A nanobody against a bacterial DUF2442 domain-containing protein

The starting design was a 124-residue nanobody set against the helices and loops of a bacterial DUF2442 domain-containing protein. All structures and effects of sequence changes were computed, not measured. Numbering is sequential along each chain, not by an antibody scheme.

Target: MSMLKIVDVKHLENYELQLVFNDETIVIVDLKNELDGPIFAPLRELNYFQSVSLDADTGTISWSNGADFAPEFLKELGKDSKVYQEAPAL

Starting design: QVQLVESGGGLVQAGGSLKVSCAASGRLYRVMNMAWFRQAPGKEREFVSGISSDGGTVYADSVKGRFTISRDNTKNTVSLQMDSLKPEDTAVYYCAAHKGTLRPDLSPDDFDYWGQGTQVTVSS

Predicted structure:
């Protein structure tokens, strides 16, 4: 049994990211309304938002200022997305 | 959107025990990492303990072995059992929720949702 992890991230448009999880779930999250407060507010600058990276040690996405999101939070948020897939086809 | 309400604070003598609780609501609560912070008069708010959505725990060194954080998702509560209390534990205790990962070096700036706080006073 393994922890939920993000294994791929792709910036799409604006504040949307496509995420692939280690359980093969694929979501598109829209983070536009999640970028409040001191650690997240800098991400409102789109050039900085686009610098998102995958941190293999934590298994989630992060930015250089230390902002990250828990994989479970992102997966639950992405269930509202237009391209939500649970256990994608091979 | 998460709403947090603390309860259970009060006055206790040094060496005593007290349990504070945080009632949580909202769709995303169950997938968020939760923490207790405290703020003594004239001091900055400091991390006390955290618990992940799947039950992992972190403690500040000053409370290790004395405090126990727990989470009951059937009751939507996070609790902090405080034993062997000292006068320096006197503070307002705040429940907080975090969208990011749980780390021992978390600061108040990392947390997105806060309760109103509950006062704990430890008399000598």
């Amino acid at each position: 049994m393994s922890m939920l992890k993000i294994v791929d991230v792709k910036h799409l448009e604006n504040y949307e990211l496509q995420l692939v999880f280690n359980d093969e779930t694929i979501v598109i999250v829209d983070l536009k309304n999640e970028l409040d407060g001191p650690i997240f507010a800098p991400l409102r600058e789109l050039n900085y938002f686009q610098s998102v990276s995958l941190d293999a040690d934590t298994g989630t996405i992060s930015w250089s200022n230390g902002a990250d999101f828990a994989p479970e939070f992102l997966k639950e948020l992405g269930k509202d997305s237009k391209v939500y897939q649970e256990a994608p086809a091979l | 959107q998460v709403q947090l309400v603390e309860s259970g604070g009060g006055l206790v003598q040094a060496g005593g025990s007290l349990k504070v609780s945080c009632a949580a609501s909202g769709r995303l609560y169950r997938v968020m990492n939760m923490a207790w912070f405290r703020q003594a008069p004239g001091k900055e708010r400091e991390f006390v303990s955290g618990i992940s959505s799947d039950g992992g725990t972190v403690y500040a060194d000053s409370v290790k072995g004395r405090f126990t954080i727990s989470r009951d998702n059937t009751k939507n509560t996070v609790s902090l059992q405080m034993d062997s209390l000292k006068p320096e534990d006197t503070a307002v205790y705040y429940c907080a929720a975090h969208k990011g990962t749980l780390r021992p070096d978390l600061s108040p700036d990392d947390f997105d949702y806060w309760g109103q706080g509950t006062q704990v006073t430890v008399s000598s």

In the binder's CDR1, L28, V31 and M32 gathered around target F73, and R27 formed salt bridges with target E76 and D80. CDR2 placed D54 near the like-charged target E72. In CDR3, K99 lay across target F40, F69 and F73, paired with E34 and made a backbone hydrogen bond to A70. Binder T101 hydrogen-bonded to target D68, while binder D109 and D112 rested on target P38 and F40, respectively.

Each mutant was compared with the parent sequence, the best design so far. Edited positions are always the binder's.

The first mutant, V31->K in CDR1 with H98->N in CDR3, underperformed in silico. V31 had nestled against target E72, F73 and E76, while H98 only grazed D68. No reliable complex emerged. Lysine might seem suited to the glutamates, but may have covered the aromatic ring poorly.

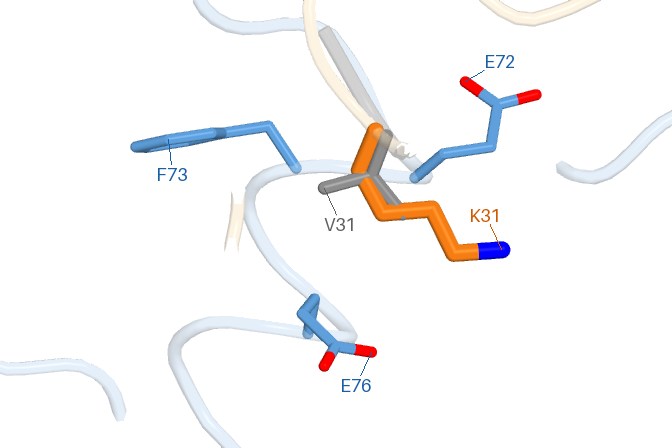
V31->K beside target E72, F73 and E76, with the old side chain gray, the new one orange and target residues blue. Dashes in these pictures mark polar contacts in a single prediction; the text follows the consensus of the predictions, so the two can differ.

G100->T and D109->E, both in CDR3, brought a large predicted loss. G100 had skimmed target D68, F69 and A70, and D109 had touched P38. The mutant could not be placed confidently, perhaps because threonine needs room that glycine does not.

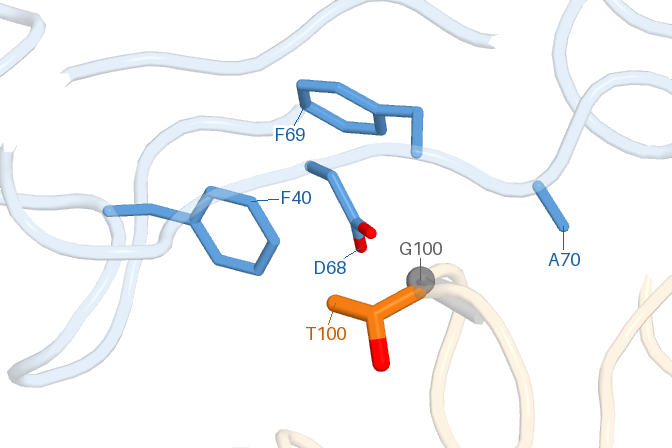
G100->T with target F40, D68, F69 and A70.

With T101->Y and D110->Y in CDR3, predicted binding was reduced and the pose became uncertain. D110 had only brushed target I39, but T101 had held D68 through backbone and side chain. Tyrosine's hydroxyl sits much farther out and probably could not reproduce that arrangement.

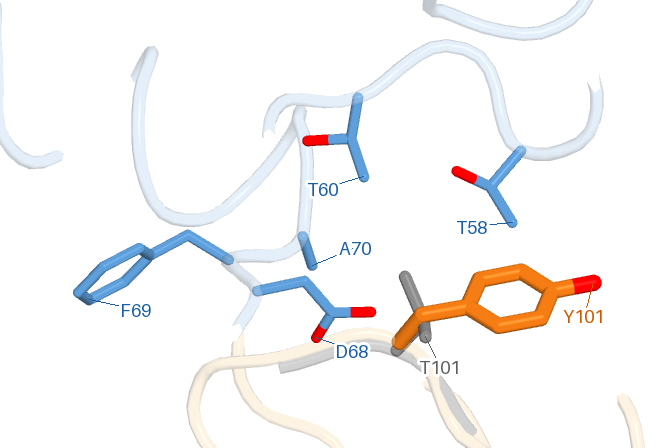
T101->Y near target T60, D68, F69 and A70.

Combining R27->S in CDR1 with G100->W ranked far worse, leaving no dependable pose. Serine could not replace arginine's salt bridges to target E76 and D80, and tryptophan may have crowded the target's D68–A70 loop.

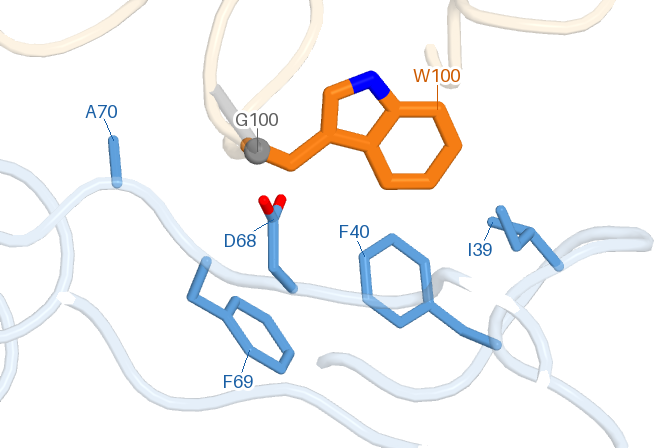
G100->W among target I39, F40, D68, F69 and A70.

S53->T in CDR2 with G100->S was expected to give a weaker binder. S53 had lain at the fringe of target E72. Both edits were modest, yet the placement became unreliable, suggesting that even serine might be too much at position 100.

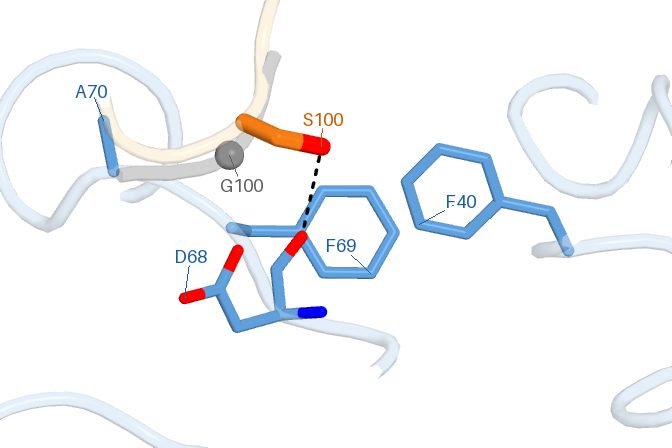
G100->S next to target F40, D68, F69 and A70.

S53->G with K99->L underperformed badly in silico, with no convincing complex. Lysine had offered both a hydrocarbon stem for the target's phenylalanines and a charged tip for E34. Leucine keeps the hydrophobic character but lacks the reach and charge.

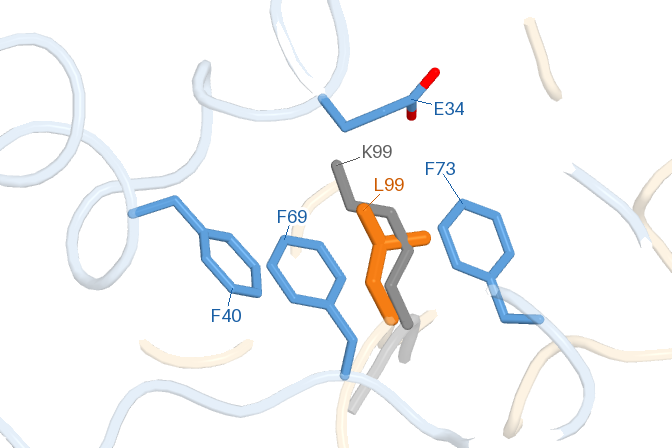
K99->L with target E34, F40, F69 and F73.

The CDR1 edits V31->L and M32->Y sharply reduced predicted binding. Both original residues had pressed on target F73. The mutant found no trustworthy pose, so the larger side chains may have overfilled a snug site.

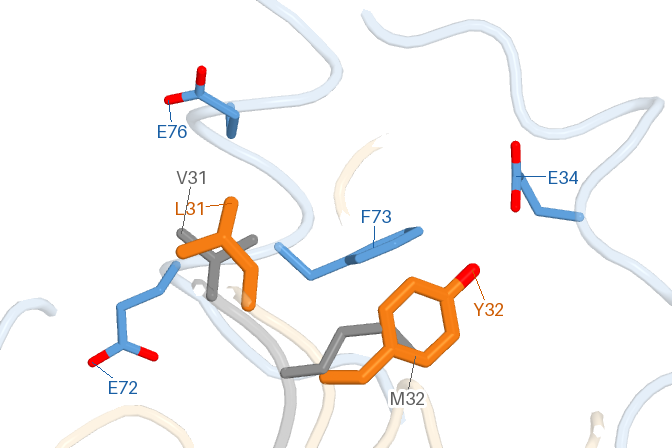
V31->L and M32->Y near target E34, E72, F73 and E76.

G100->F with D109->F ranked much worse. Aromatic rings replaced the light contact with the target's D68–A70 loop and the contact with P38. No confident placement remained, again consistent with little room at position 100.

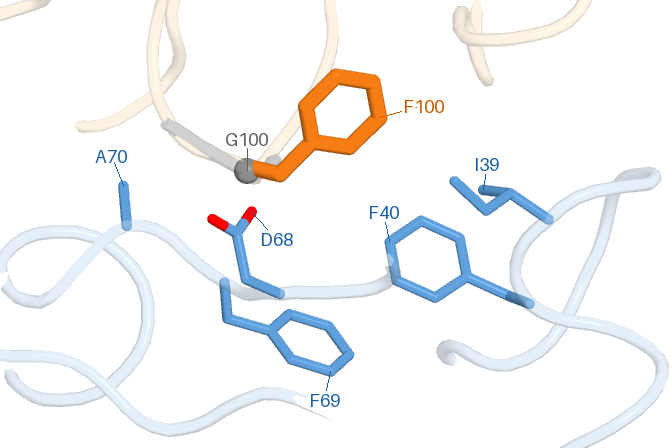
G100->F among target I39, F40, D68, F69 and A70.

L28->R in CDR1 with K99->F produced a predicted loss and an unresolved pose. L28 had leaned on target F73 and E76. Phenylalanine at 99 might have suited the target's aromatic rings, but could not supply lysine's bonds to E34.

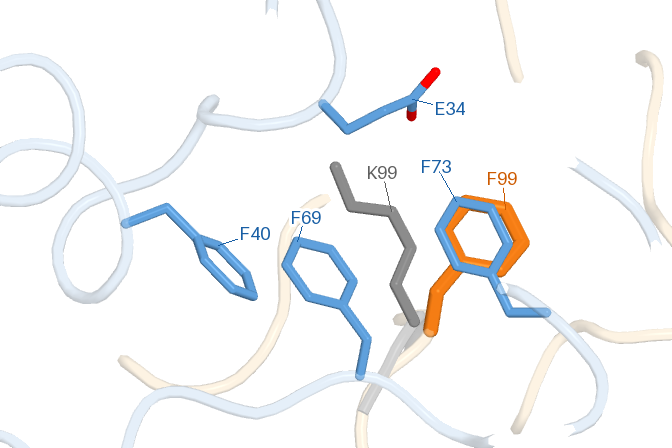
K99->F facing target E34, F40, F69 and F73.

V58->I in CDR2 with F111->V in CDR3 outperformed by a wide margin in silico and became the parent sequence. Neither original residue had steadily touched the target; I58 still did not, and V111 only grazed P38. Binder D109 gained a backbone hydrogen bond with target I39, while binder R27 lost its bridge to E76. The smaller residue at 111 may have let CDR3 settle against the target, though the edits were not tested separately.

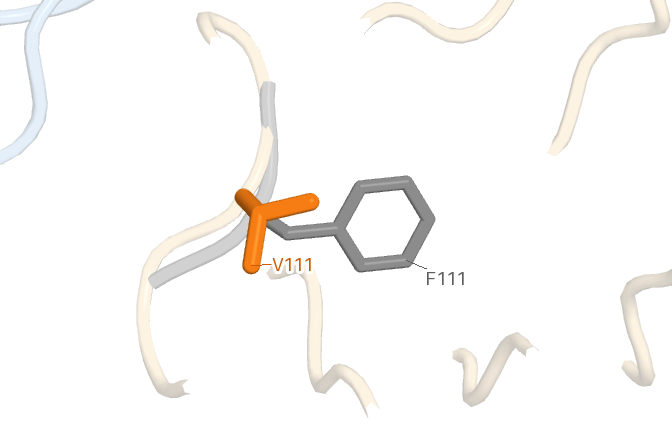
F111->V, with no target residue close enough to be drawn.

N33->F in CDR1 with S53->L gave a large predicted loss. F33 gave up asparagine's faint contact with target A70, and L53 packed against E72. Binder R27 regained E76 and binder D54 left the like-charged E72, but the backbone bond from binder D109 to target I39 disappeared. That bond may have mattered more than the gains.

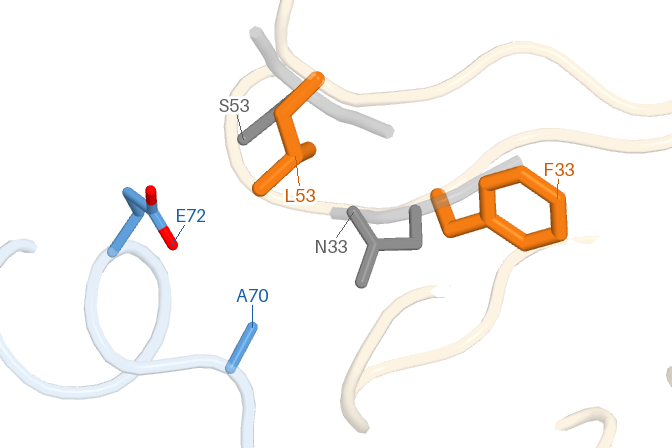
S53->L and N33->F with target A70 and E72.

Predicted binding improved with G56->F in CDR2 and D109->V, and both were carried forward. Position 56 made no steady target contact before or after. V109 lost the packing on target P38 but kept the backbone bond to I39, and binder L28 reached target L77. Shedding a negative charge near an acidic target may have helped.

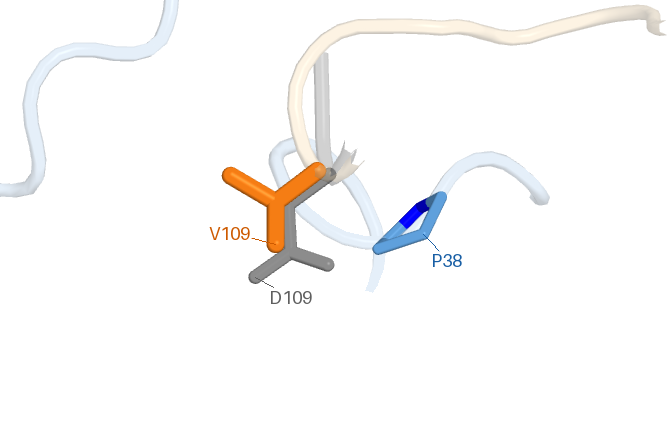
D109->V beside target P38.

K99->V with G100->N ranked far worse and could not be positioned reliably. Valine removed the charge that had engaged target E34, while asparagine added bulk where glycine had skirted F40 and the D68–A70 loop. Either could have been responsible.

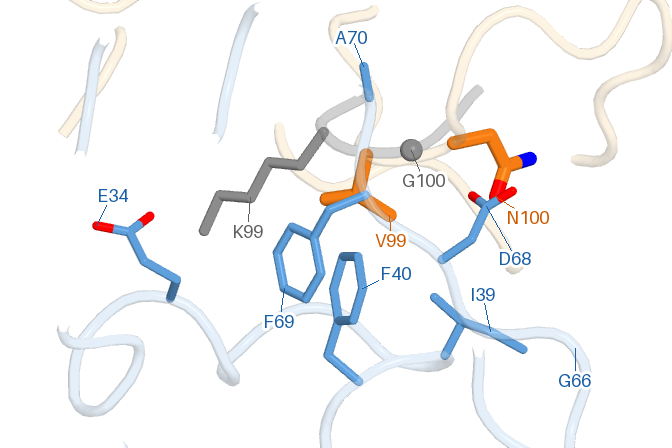
K99->V and G100->N laid onto the earlier design's pose, near target E34, F40, D68, F69 and A70.

V31->Y with D110->W was expected to be a much weaker binder. Y31 hydrogen-bonded to target E76 but lost F73, and W110 spread over target I39 and G66. Binder R103 also bonded to G66, while V109 traded its backbone bond with I39 for packing. The new contacts apparently did not repay those lost.

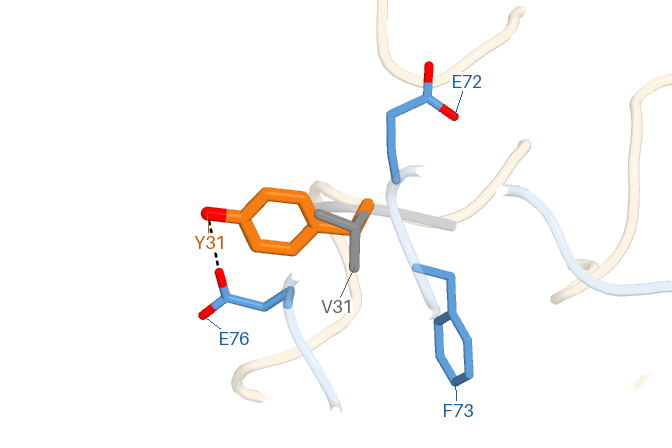
V31->Y with target E72, F73 and E76.

R27->S with D54->Y left predicted binding about unchanged, and the parent sequence was kept. S27 abandoned the salt bridges to target E76 and D80, which arginine had again been making. Y54 replaced an unfavorable charge pairing with packing on target M3 and E72. The effects may have cancelled, or both may have been small.

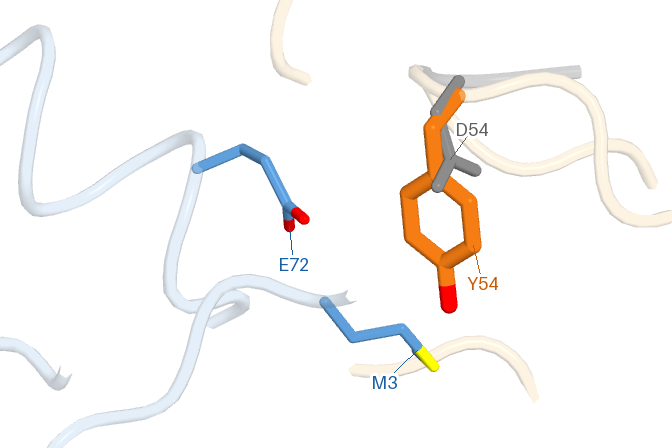
D54->Y against target M3 and E72.

V31->H with D112->L in CDR3 underperformed severely in silico. H31 kept only target E76, and L112 touched D36 instead of F40. Binder R27 found target E34, but V109 lost its backbone bond to I39. Contact with two of the target's phenylalanines had thinned, a plausible cause.

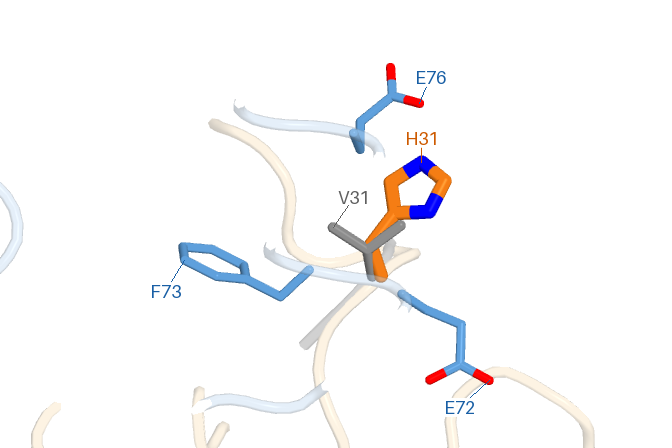
V31->H near target E72, F73 and E76.

For V31->T with D110->S, the predicted loss was large. Each new residue kept its predecessor's target contacts, yet binder K99 and D112 both left target F40, and V109 touched P38 but lost its bond to I39. Threonine's hydroxyl may have been unwelcome beside F73, or D110 may have helped shape CDR3.

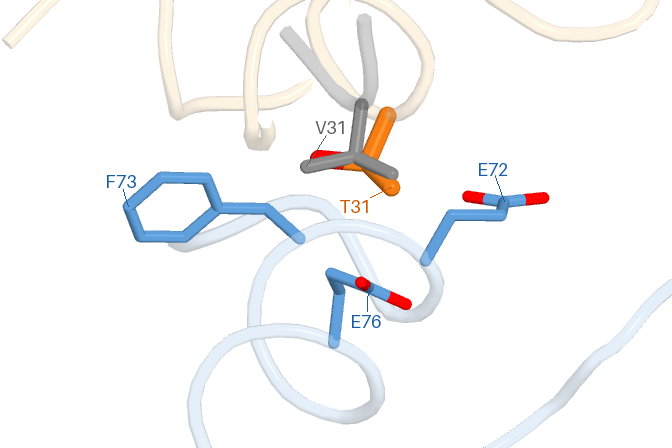
V31->T beside target E72, F73 and E76.

N33->T with D105->R in CDR3 ranked better and became the parent sequence. T33 lost the slight touch on target A70, and position 105 had no steady target contact in either form. Contacts did not explain the gain, although a more positive binder might suit this acidic target.

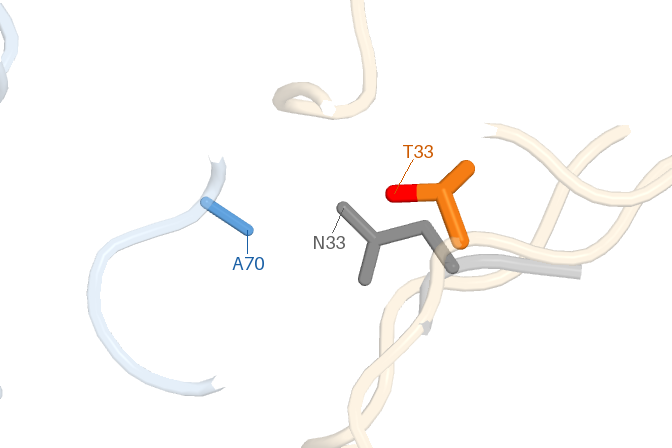
N33->T near target A70.

T33->N with V111->Y greatly reduced predicted binding and left no credible pose. T33 had not steadily touched the target, and V111 had only brushed G37 and P38. Because earlier parent sequences had tolerated N33, the return of an aromatic ring at 111 was the likelier cause.

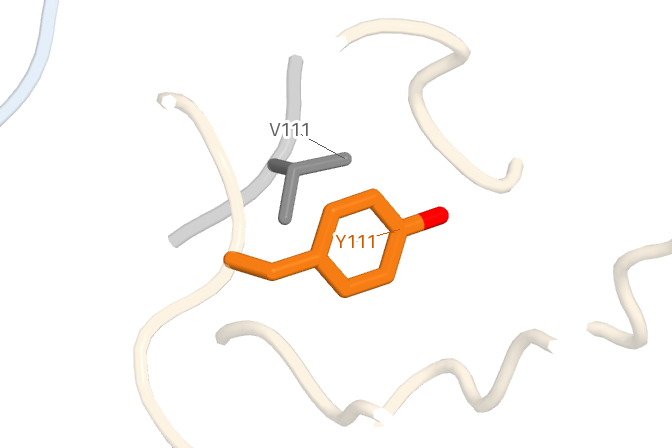
V111->Y, with no target residue near enough to be shown.

The best design overall carried N33->T, G56->F, V58->I, D105->R, D109->V and F111->V. It ranked far better than the start, with a confidently predicted interface that also included a salt bridge from binder R103 to target D68 and packing of V109 on P38.

Final design: QVQLVESGGGLVQAGGSLKVSCAASGRLYRVMTMAWFRQAPGKEREFVSGISSDGFTIYADSVKGRFTISRDNTKNTVSLQMDSLKPEDTAVYYCAAHKGTLRPRLSPVDVDYWGQGTQVTVSS

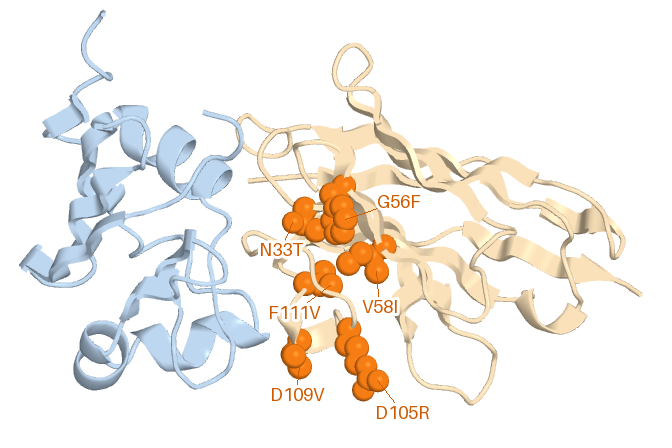
The final complex, with the target pale blue, the binder pale orange and side chains that differ from the start as orange spheres.

Because edits came in pairs, the preferences at each position remained inferences. The predictions favored a long, positively charged side chain at binder 99, spanning target F40, F69 and F73 to reach E34. They favored glycine at 100, a small hydrogen-bonding threonine at 101 for target D68, and nonpolar L28, V31 and M32 around target F73. They also favored valines at 109 and 111, aspartates retained at 110 and 112, and less negative charge at 105.

The changes to avoid were any side chain at 100, hydrophobic replacements for K99, larger or more polar residues at 31, and probably aromatics at 111. Every mutant that kept a pose but lost the backbone bond between binder 109 and target I39 ranked far worse, whatever contacts it gained. The predicted gains came from edits at or beyond the rim of the interface that left its center intact.